Biochemist: Which surface of the target does this binder cover?

Structural biologist: A patch of loops and neighbouring helices, mixing nonpolar side chains with threonines and arginines, on a thiol:disulfide interchange protein from Alteromonadaceae. The binder is an 80-residue minibinder with three helices. All the structures and effects here are computed predictions, untested by experiment.

Biochemist: The target sequence is: MKKFAFWMILALLVPLQACAAEKWQEGEHYEVLDKPLSEKPQVVEFFSYWCPHCYRTEPFVAKLKGELDKGVKFDKVHVNFMPYTTKEVQDDVTSAMLMGKALKQEDQLSGAIFNYIHRQRATITGMKDLRNIFVINGVDGEKFDSLVKSYGLQSQLARNNKAIEDYRNVVRSVPTFIVNGKYKVQFTRDMTEQDRLDLINFLAAKKS

The starting binder is: DKEYDKPNTSPFGKDVILELFPTLEEFDDWYNAREANLRKVLELKGYSEEEIEENIEFFREMYREMREQWEEAKREKEAQ

Modelled complex:
Amino acid sequence: MKKFAFWMILALLVPLQACAAEKWQEGEHYEVLDKPLSEKPQVVEFFSYWCPHCYRTEPFVAKLKGELDKGVKFDKVHVNFMPYTTKEVQDDVTSAMLMGKALKQEDQLSGAIFNYIHRQRATITGMKDLRNIFVINGVDGEKFDSLVKSYGLQSQLARNNKAIEDYRNVVRSVPTFIVNGKYKVQFTRDMTEQDRLDLINFLAAKKS
Amino acid sequence: DKEYDKPNTSPFGKDVILELFPTLEEFDDWYNAREANLRKVLELKGYSEEEIEENIEFFREMYREMREQWEEAKREKEAQ
């Protein structure tokens, strides 16, 4: 009996180690969605080029892309349901974003679109304005015209818009970060930039 | 479903609206630029004046809700 009592005291110490609190708490720092886990680790930002919070978040996104753990993909989904313009214009801008990625000029061209909307306060009326933005930023206009008609771009646009449909019920504002298809990030006011990066990498490593 | 449709959410969330727009003038300026741009797009796409005003009024409703959230966030910060 005394020997078993000593082992029971030792077993109680193990829970004390397990009670060392995980810094990141469900409900407070992330929501678990009723969605399947992605096959590979991923971070997806749902955003709008018209959203000023998204615009101001771009430096964080740039740092996040460089500080994700090995093997974690980063992708963006451009939403088309914001009230700032028509769905058609928002879908045109999604195509432009995807063309910038295909040209390997994503950061420059994405920045140009954000600046056109927020710094210049200019109007995007459709693909003609986007072509002009690309040409001013050194993209050959004939190459733009070829890409805009490509089946590869049409396929990528359809994938972007399917992600909107699949997540519309949980993506109510932008920017929203979804990790592994299942974890909706909840940044809090007390988080530093490093805290936000650490939270995302924690979720990317999380199996369930 | 009806709780999901409640209008207590803004596209920015209460916690960030003062960070985005430190003054009400900056918020109003942002909104006015967005409304002007929406009107311009609708005009160029051939919407009737009646259709344009319906779209703009929906957009103004969002603006009024966000402006109330800005003011509430300011009051909460000052009460701390």

What does L20E do to the binder?

Structural biologist: Leu20, in helix 1, lies against the target's His53 and Arg56 and makes a backbone hydrogen bond to Arg56. The predicted effect is strongly negative. The variant has no reliable placement on the target. Glutamate might seem a good partner for arginine, but the leucine's nonpolar packing probably matters more here.

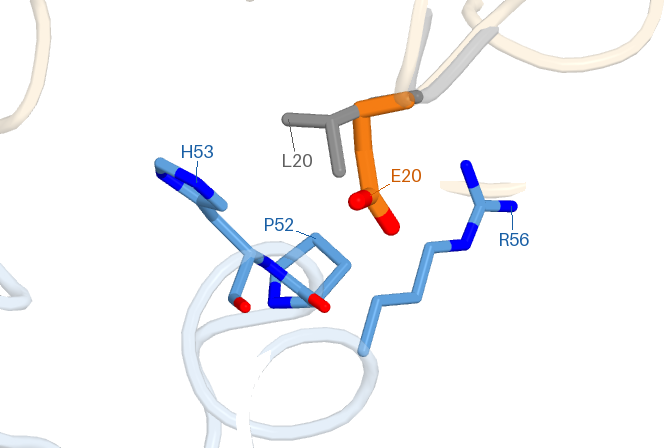
L20E is overlaid on the earlier pose, with the old side chain gray, the new one orange, and target residues Pro52, His53 and Arg56 blue. Only one of the repeated predictions is pictured each time, with dashes for its possible hydrogen bonds; some don't hold up in repeat predictions, and the text doesn't count them.

Biochemist: What about D15E together with L38V?

Structural biologist: Asp15, in helix 1, forms a salt bridge with target Arg189, while Leu38, in helix 2, rests on target Tyr84 and Thr85. The pair has a large negative predicted effect, and its binding geometry is uncertain. A longer acid could misalign the salt bridge, and a shorter valine could leave a gap, but their shares cannot be separated.

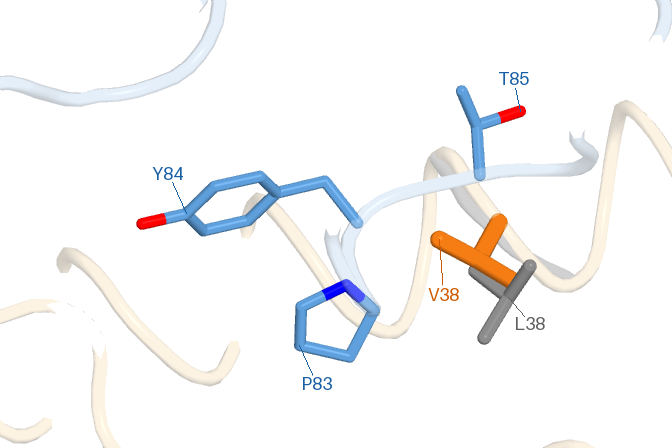
L38V is shown with target Pro83, Tyr84 and Thr85.

Biochemist: How does V41L fare?

Structural biologist: Val41, in helix 2, sits against target Thr125. With leucine, the predicted effect is sharply negative, and no dependable complex emerges. Both residues are hydrophobic, so the likely issue is shape: leucine reaches farther, and this spot may have little room.

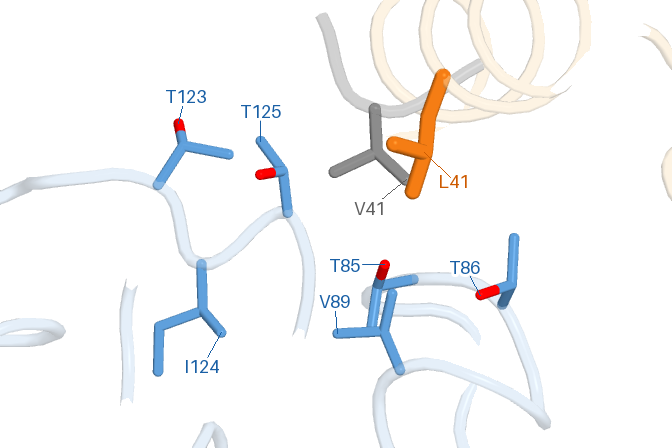
V41L appears among target residues including Thr85, Val89 and Thr125.

Biochemist: And L38Y on its own?

Structural biologist: This replaces the leucine lying on target Tyr84 and Thr85. The predicted effect is very negative, leaving the binder's position unresolved. An aromatic neighbour does not guarantee useful stacking, and a rigid ring with a polar hydroxyl may fit poorly in the leucine's space.

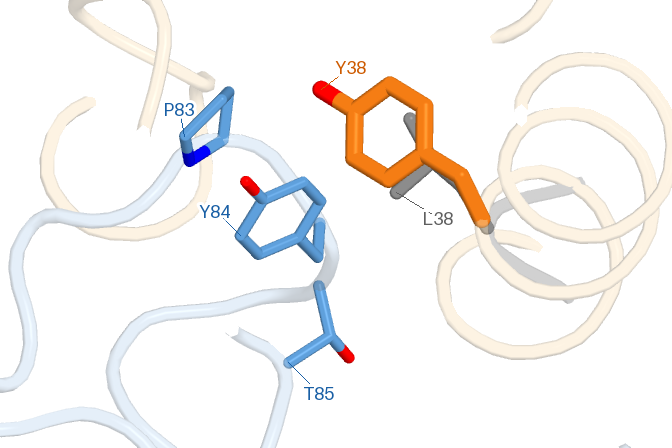
L38Y is overlaid on the earlier pose beside target Pro83, Tyr84 and Thr85.

Biochemist: What happens with K45R?

Structural biologist: Lys45, in helix 2, donates a hydrogen bond to the backbone of target Thr125. The predicted effect is negative, though less so than in the preceding designs. The arginine's contacts cannot be assigned reliably. Since the charge is retained, I suspect its broad, flat tip suits this site less well than lysine's compact amino group.

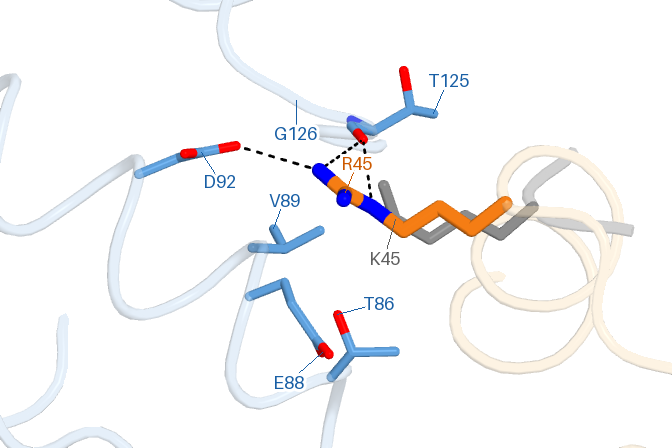
K45R is shown near target residues including Glu88, Asp92 and Thr125.

Biochemist: What does V41W give?

Structural biologist: It exchanges the valine touching target Thr125 for the largest side chain. That has a strongly negative predicted effect, with no trustworthy docking arrangement. Together with V41L, it suggests that space at binder position 41 is limited.

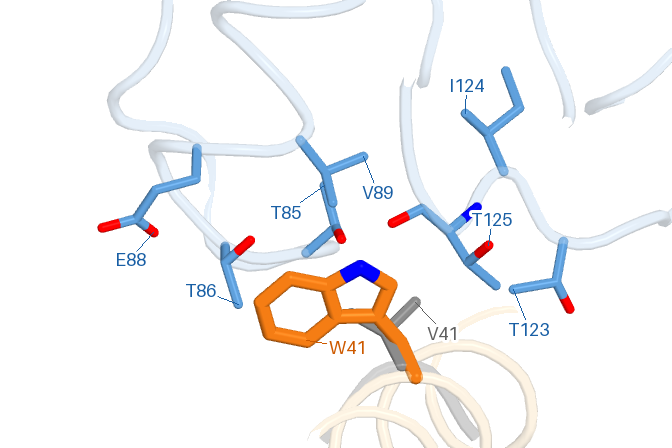
V41W is overlaid on the earlier pose near target Thr85, Glu88, Val89 and Thr125.

Biochemist: And E19L, in helix 1?

Structural biologist: Glu19 makes a backbone hydrogen bond to target Arg56. The predicted effect is about neutral, so the start remains the running best. Leu19 keeps that bond, which plausibly explains the tolerance: a bond made through the main chain need not depend on a particular side chain.

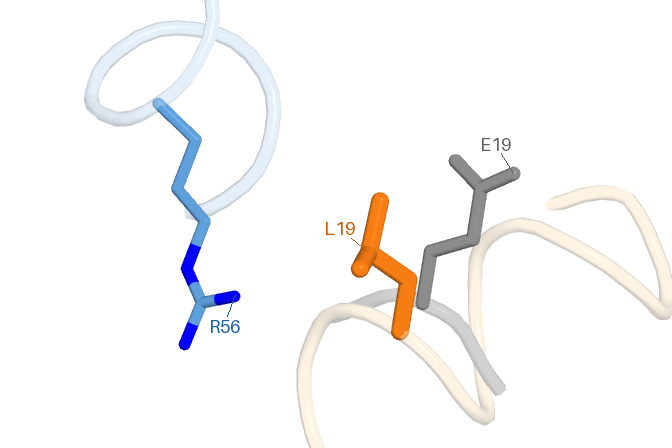
E19L is shown beside target Arg56.

Biochemist: How about combining L20W and V41E?

Structural biologist: Leu20 contacts target His53 and Arg56, and Val41 contacts target Thr125. For this design the predicted effect is heavily negative, and the model cannot place it with confidence. Tryptophan may crowd the first site, while glutamate brings length and charge to the second. Either could be responsible.

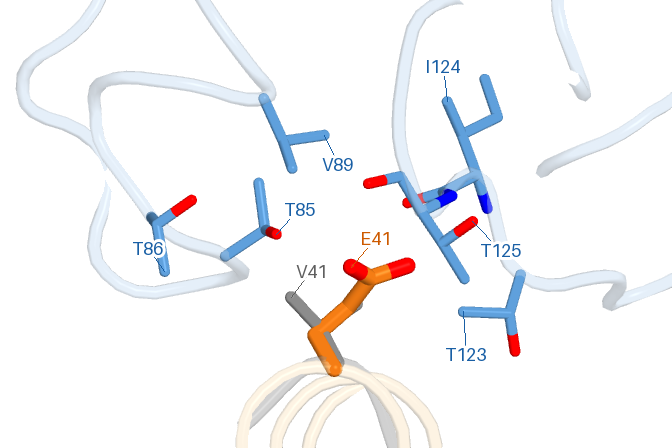
V41E is overlaid on the earlier pose near target Thr85, Val89 and Thr125.

Biochemist: What comes of P11F with E19Q?

Structural biologist: Both are in helix 1, where Pro11 only grazes target Ser173 and Val174, and Glu19 has its backbone bond to target Arg56. A large negative effect is predicted, without a settled pose. The tolerance of leucine at position 19 casts suspicion on P11F, which adds bulk and removes proline's backbone constraint, but neither mutation is seen alone.

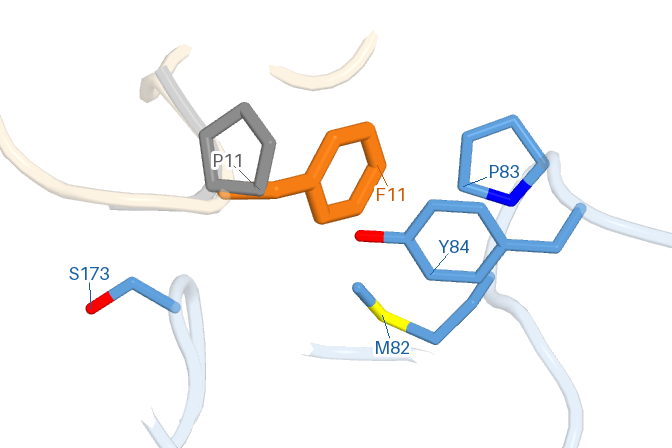
P11F appears with target Met82, Pro83, Tyr84 and Ser173.

Biochemist: What about R34K?

Structural biologist: Arg34, in helix 2, leans on target Tyr84 and hydrogen-bonds to the backbone of target Ile117. The predicted effect is strongly negative, and the new contacts are uncertain. Charge alone seems insufficient. Arginine's reach and flat guanidinium group may let it pack and donate a hydrogen bond at once, in a way lysine cannot.

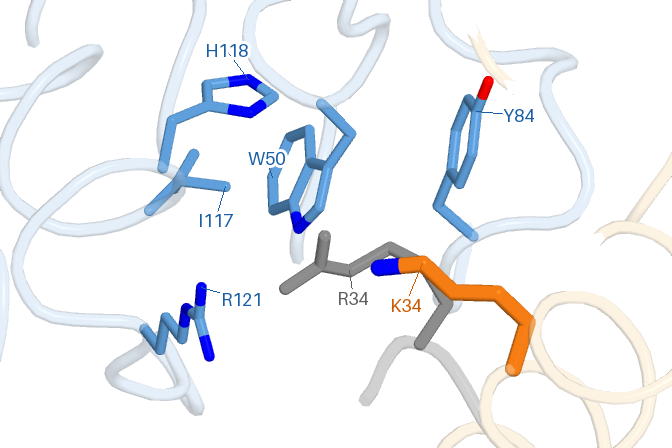
R34K is shown with target residues including Tyr84, Ile117 and Arg121.

Biochemist: And D15E paired with N37W?

Structural biologist: Asp15 pairs with target Arg189, and Asn37, in helix 2, both touches and hydrogen-bonds to target Thr123. Together they give a very negative predicted effect and no credible bound arrangement. Replacing a small amide with a bulky ring could break the fit at Thr123. However, D15E is also in an earlier design that fares badly, so it may contribute.

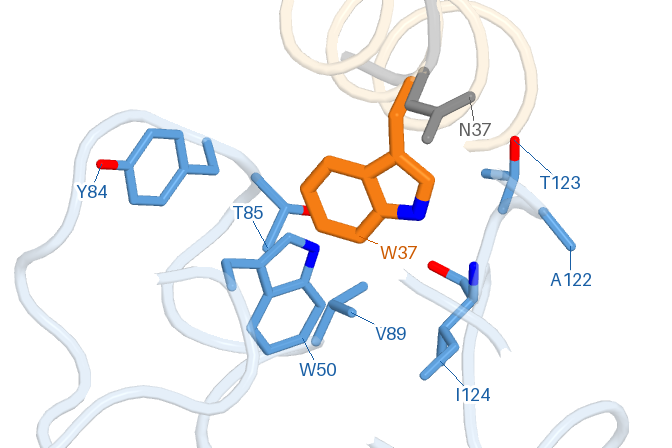
N37W is overlaid on the earlier pose near target Tyr84, Ala122 and Thr123.

Biochemist: How does V16L compare?

Structural biologist: Val16, in helix 1, meets target His53. Here the predicted effect is negative by a wide margin. There is no dependable structure to explain it, though a longer side chain might push the helix away from the histidine.

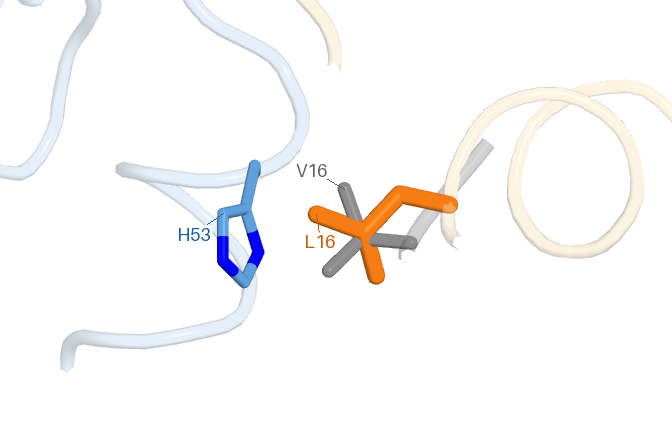
V16L is shown beside target His53.

Biochemist: What does G13F do?

Structural biologist: Gly13, in helix 1, has no consistent contact with the target. The predicted effect is strongly positive, and this design becomes the running best. Phe13 also lacks a consistent target contact in this model, but binder Phe58 now rests on target Pro83. The benefit may be indirect: replacing flexible glycine could steady the helix or fill space within the binder.

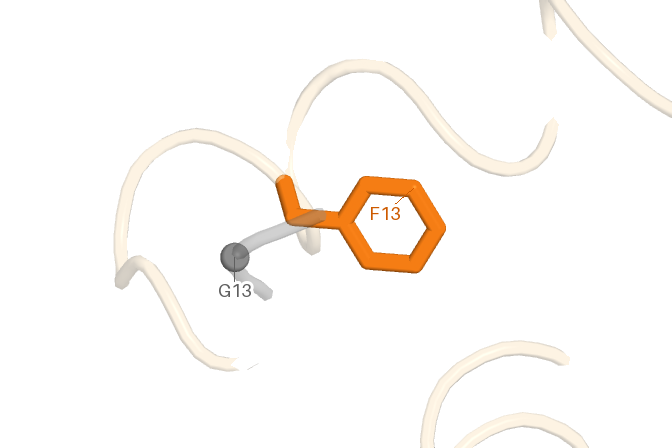
G13F is shown with no target residue near enough to draw.

Biochemist: With Phe13 carried forward, what about D5Y and F12Y?

Structural biologist: Asp5, in the binder's opening loop, forms a salt bridge with target Arg168. Phe12, in helix 1, contacts target His53 and Phe187. The predicted effect is positive, and both mutations join the running best.

Tyr5 lies against target Phe81, Met82 and Pro83, and Tyr12 against target Phe187 and Thr188. Binder Tyr4 stops packing against target Arg172, while binder Lys6 takes up that packing and adds a backbone-to-backbone hydrogen bond, despite bringing like charges close. Covering a nonpolar patch with a ring may be worth more than the salt bridge, but the credit belongs to the pair.

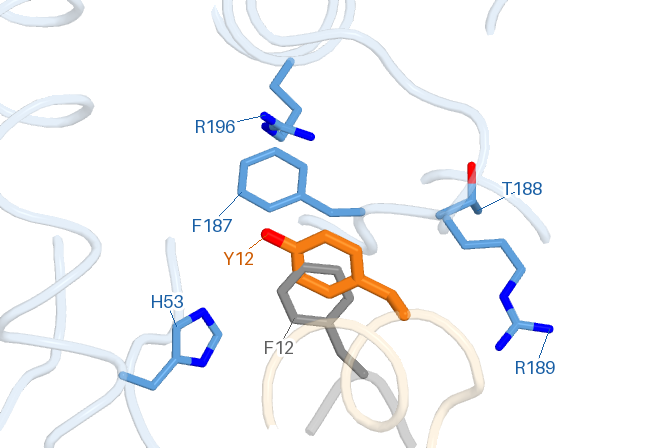
F12Y appears with target residues including His53, Phe187, Thr188 and Arg196.

Biochemist: On that background, what do E19D and V41A do?

Structural biologist: In the running best, Glu19 has a salt bridge with target Arg56, and Val41 lightly brushes the target around Thr85, Val89 and Thr123. The predicted effect is sharply negative. Asp19 holds no lasting contact, and Ala41 only grazes Thr85. Binder Tyr4 and Lys6 lose their backbone bonds to target Arg172, although Tyr12 gains contacts with target His53 and Arg196. Both new side chains may simply be too short, with neither singled out.

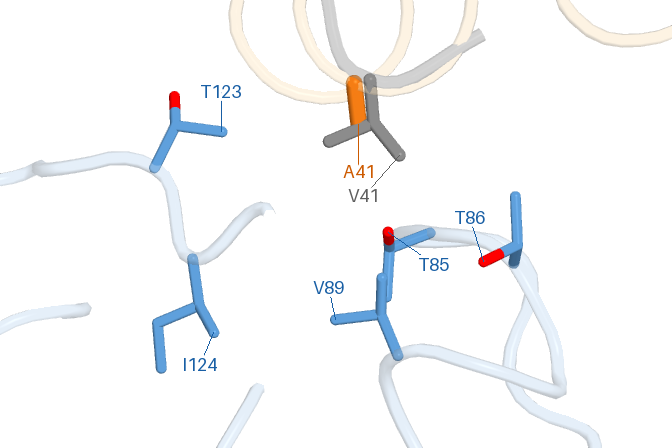
V41A is shown among target residues including Thr85, Val89 and Thr123.

Biochemist: And F21V?

Structural biologist: Phe21, in the loop after helix 1, covers target Pro52. This mutation has a negative predicted effect. Val21 makes no stable target contact, and binder Lys6, Tyr12 and Leu20 each lose some packing, although Val16 now reaches target Arg56. Aromatic faces pack well against proline rings, and valine probably cannot span the distance.

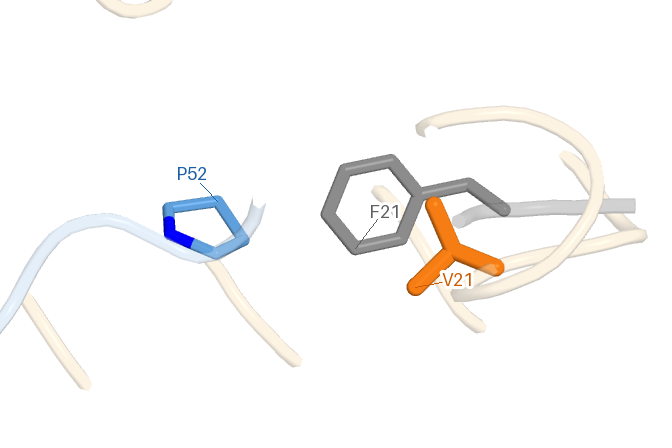
F21V is shown beside target Pro52.

Biochemist: What happens with Q69F?

Structural biologist: Gln69, in helix 3, has no persistent contact with the target. The predicted effect is positive, so the mutation enters the running best. Phe69 has no such contact either. Elsewhere, binder Val16 gains packing on target Arg56, and Trp30 on target His118. Binder Arg34 loses its bond to target Ile117 and approaches the like-charged Arg121. Altered packing within the binder is a possible cause, but the contacts do not settle it.

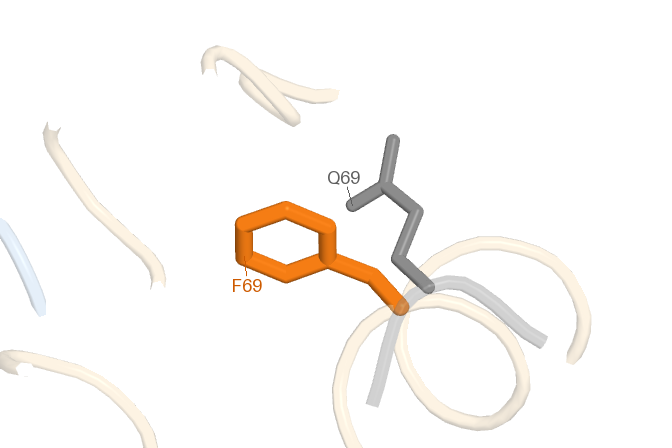
Q69F is shown with no target residue within drawing range.

Biochemist: What does L38E do there?

Structural biologist: Leu38 still rests on target Tyr84 and Thr85. The predicted effect comes out negative, so leucine stays. Glu38 keeps the Tyr84 contact but loses Thr85. Binder Tyr12, Val16 and Trp30 lose packing on target Arg196, Arg56 and His118 respectively, while Lys2 gains some on target Pro83. Alongside the tyrosine and valine designs, this suggests that both leucine's shape and its nonpolar character matter.

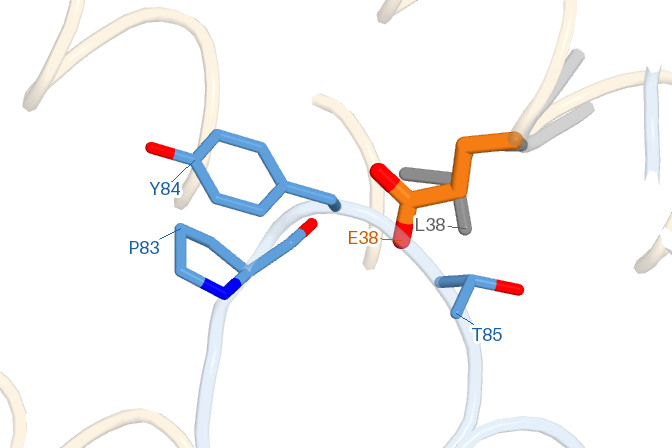
L38E appears with target Pro83, Tyr84 and Thr85.

Biochemist: Which design is best overall?

Structural biologist: The one carrying D5Y, F12Y, G13F and Q69F. Their combined predicted effect is strongly positive relative to the start, and the interface is modelled with confidence. Its sequence is: DKEYYKPNTSPYFKDVILELFPTLEEFDDWYNAREANLRKVLELKGYSEEEIEENIEFFREMYREMREFWEEAKREKEAQ

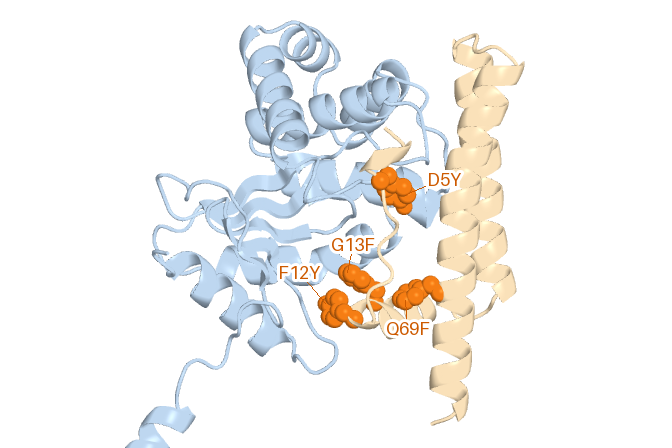
The whole final complex is shown with the target pale blue, the binder pale orange, and side chains that differ from the start as orange spheres.

Biochemist: So what does this target want from a binder?

Structural biologist: The predictions favor closely fitted nonpolar packing on two patches. Around target Pro52 and His53, that means binder Leu20 and the rings of Phe21 and Trp30, with a compact Val16 nearby. Along target Phe81 to Thr85, it means binder Tyr5, Leu38, Phe58, Phe59 and Met62. Binder Tyr12 adds a ring against target Phe187, and Val41 and Leu44 cover target Thr125.

Around these, they favor polar side chains of suitable reach: binder Asp15 and Glu19 facing target Arg189 and Arg56, Arg34 beside target Tyr84, Asn37 bonding to target Thr123, and Lys45 engaging target Glu88 and the Thr125 backbone. Position 19 also accepts leucine in the starting background. Phenylalanine is favored at binder positions 13 and 69, possibly for internal support, although Phe13 does touch target His53 and Pro175 in the final model.

The predictions argue against glutamate at binder positions 20 and 38, extra bulk at 16, 38 and 41, and a small side chain at 21. They also disfavor swapping arginine and lysine at 34 or 45, where geometry appears to matter beyond charge.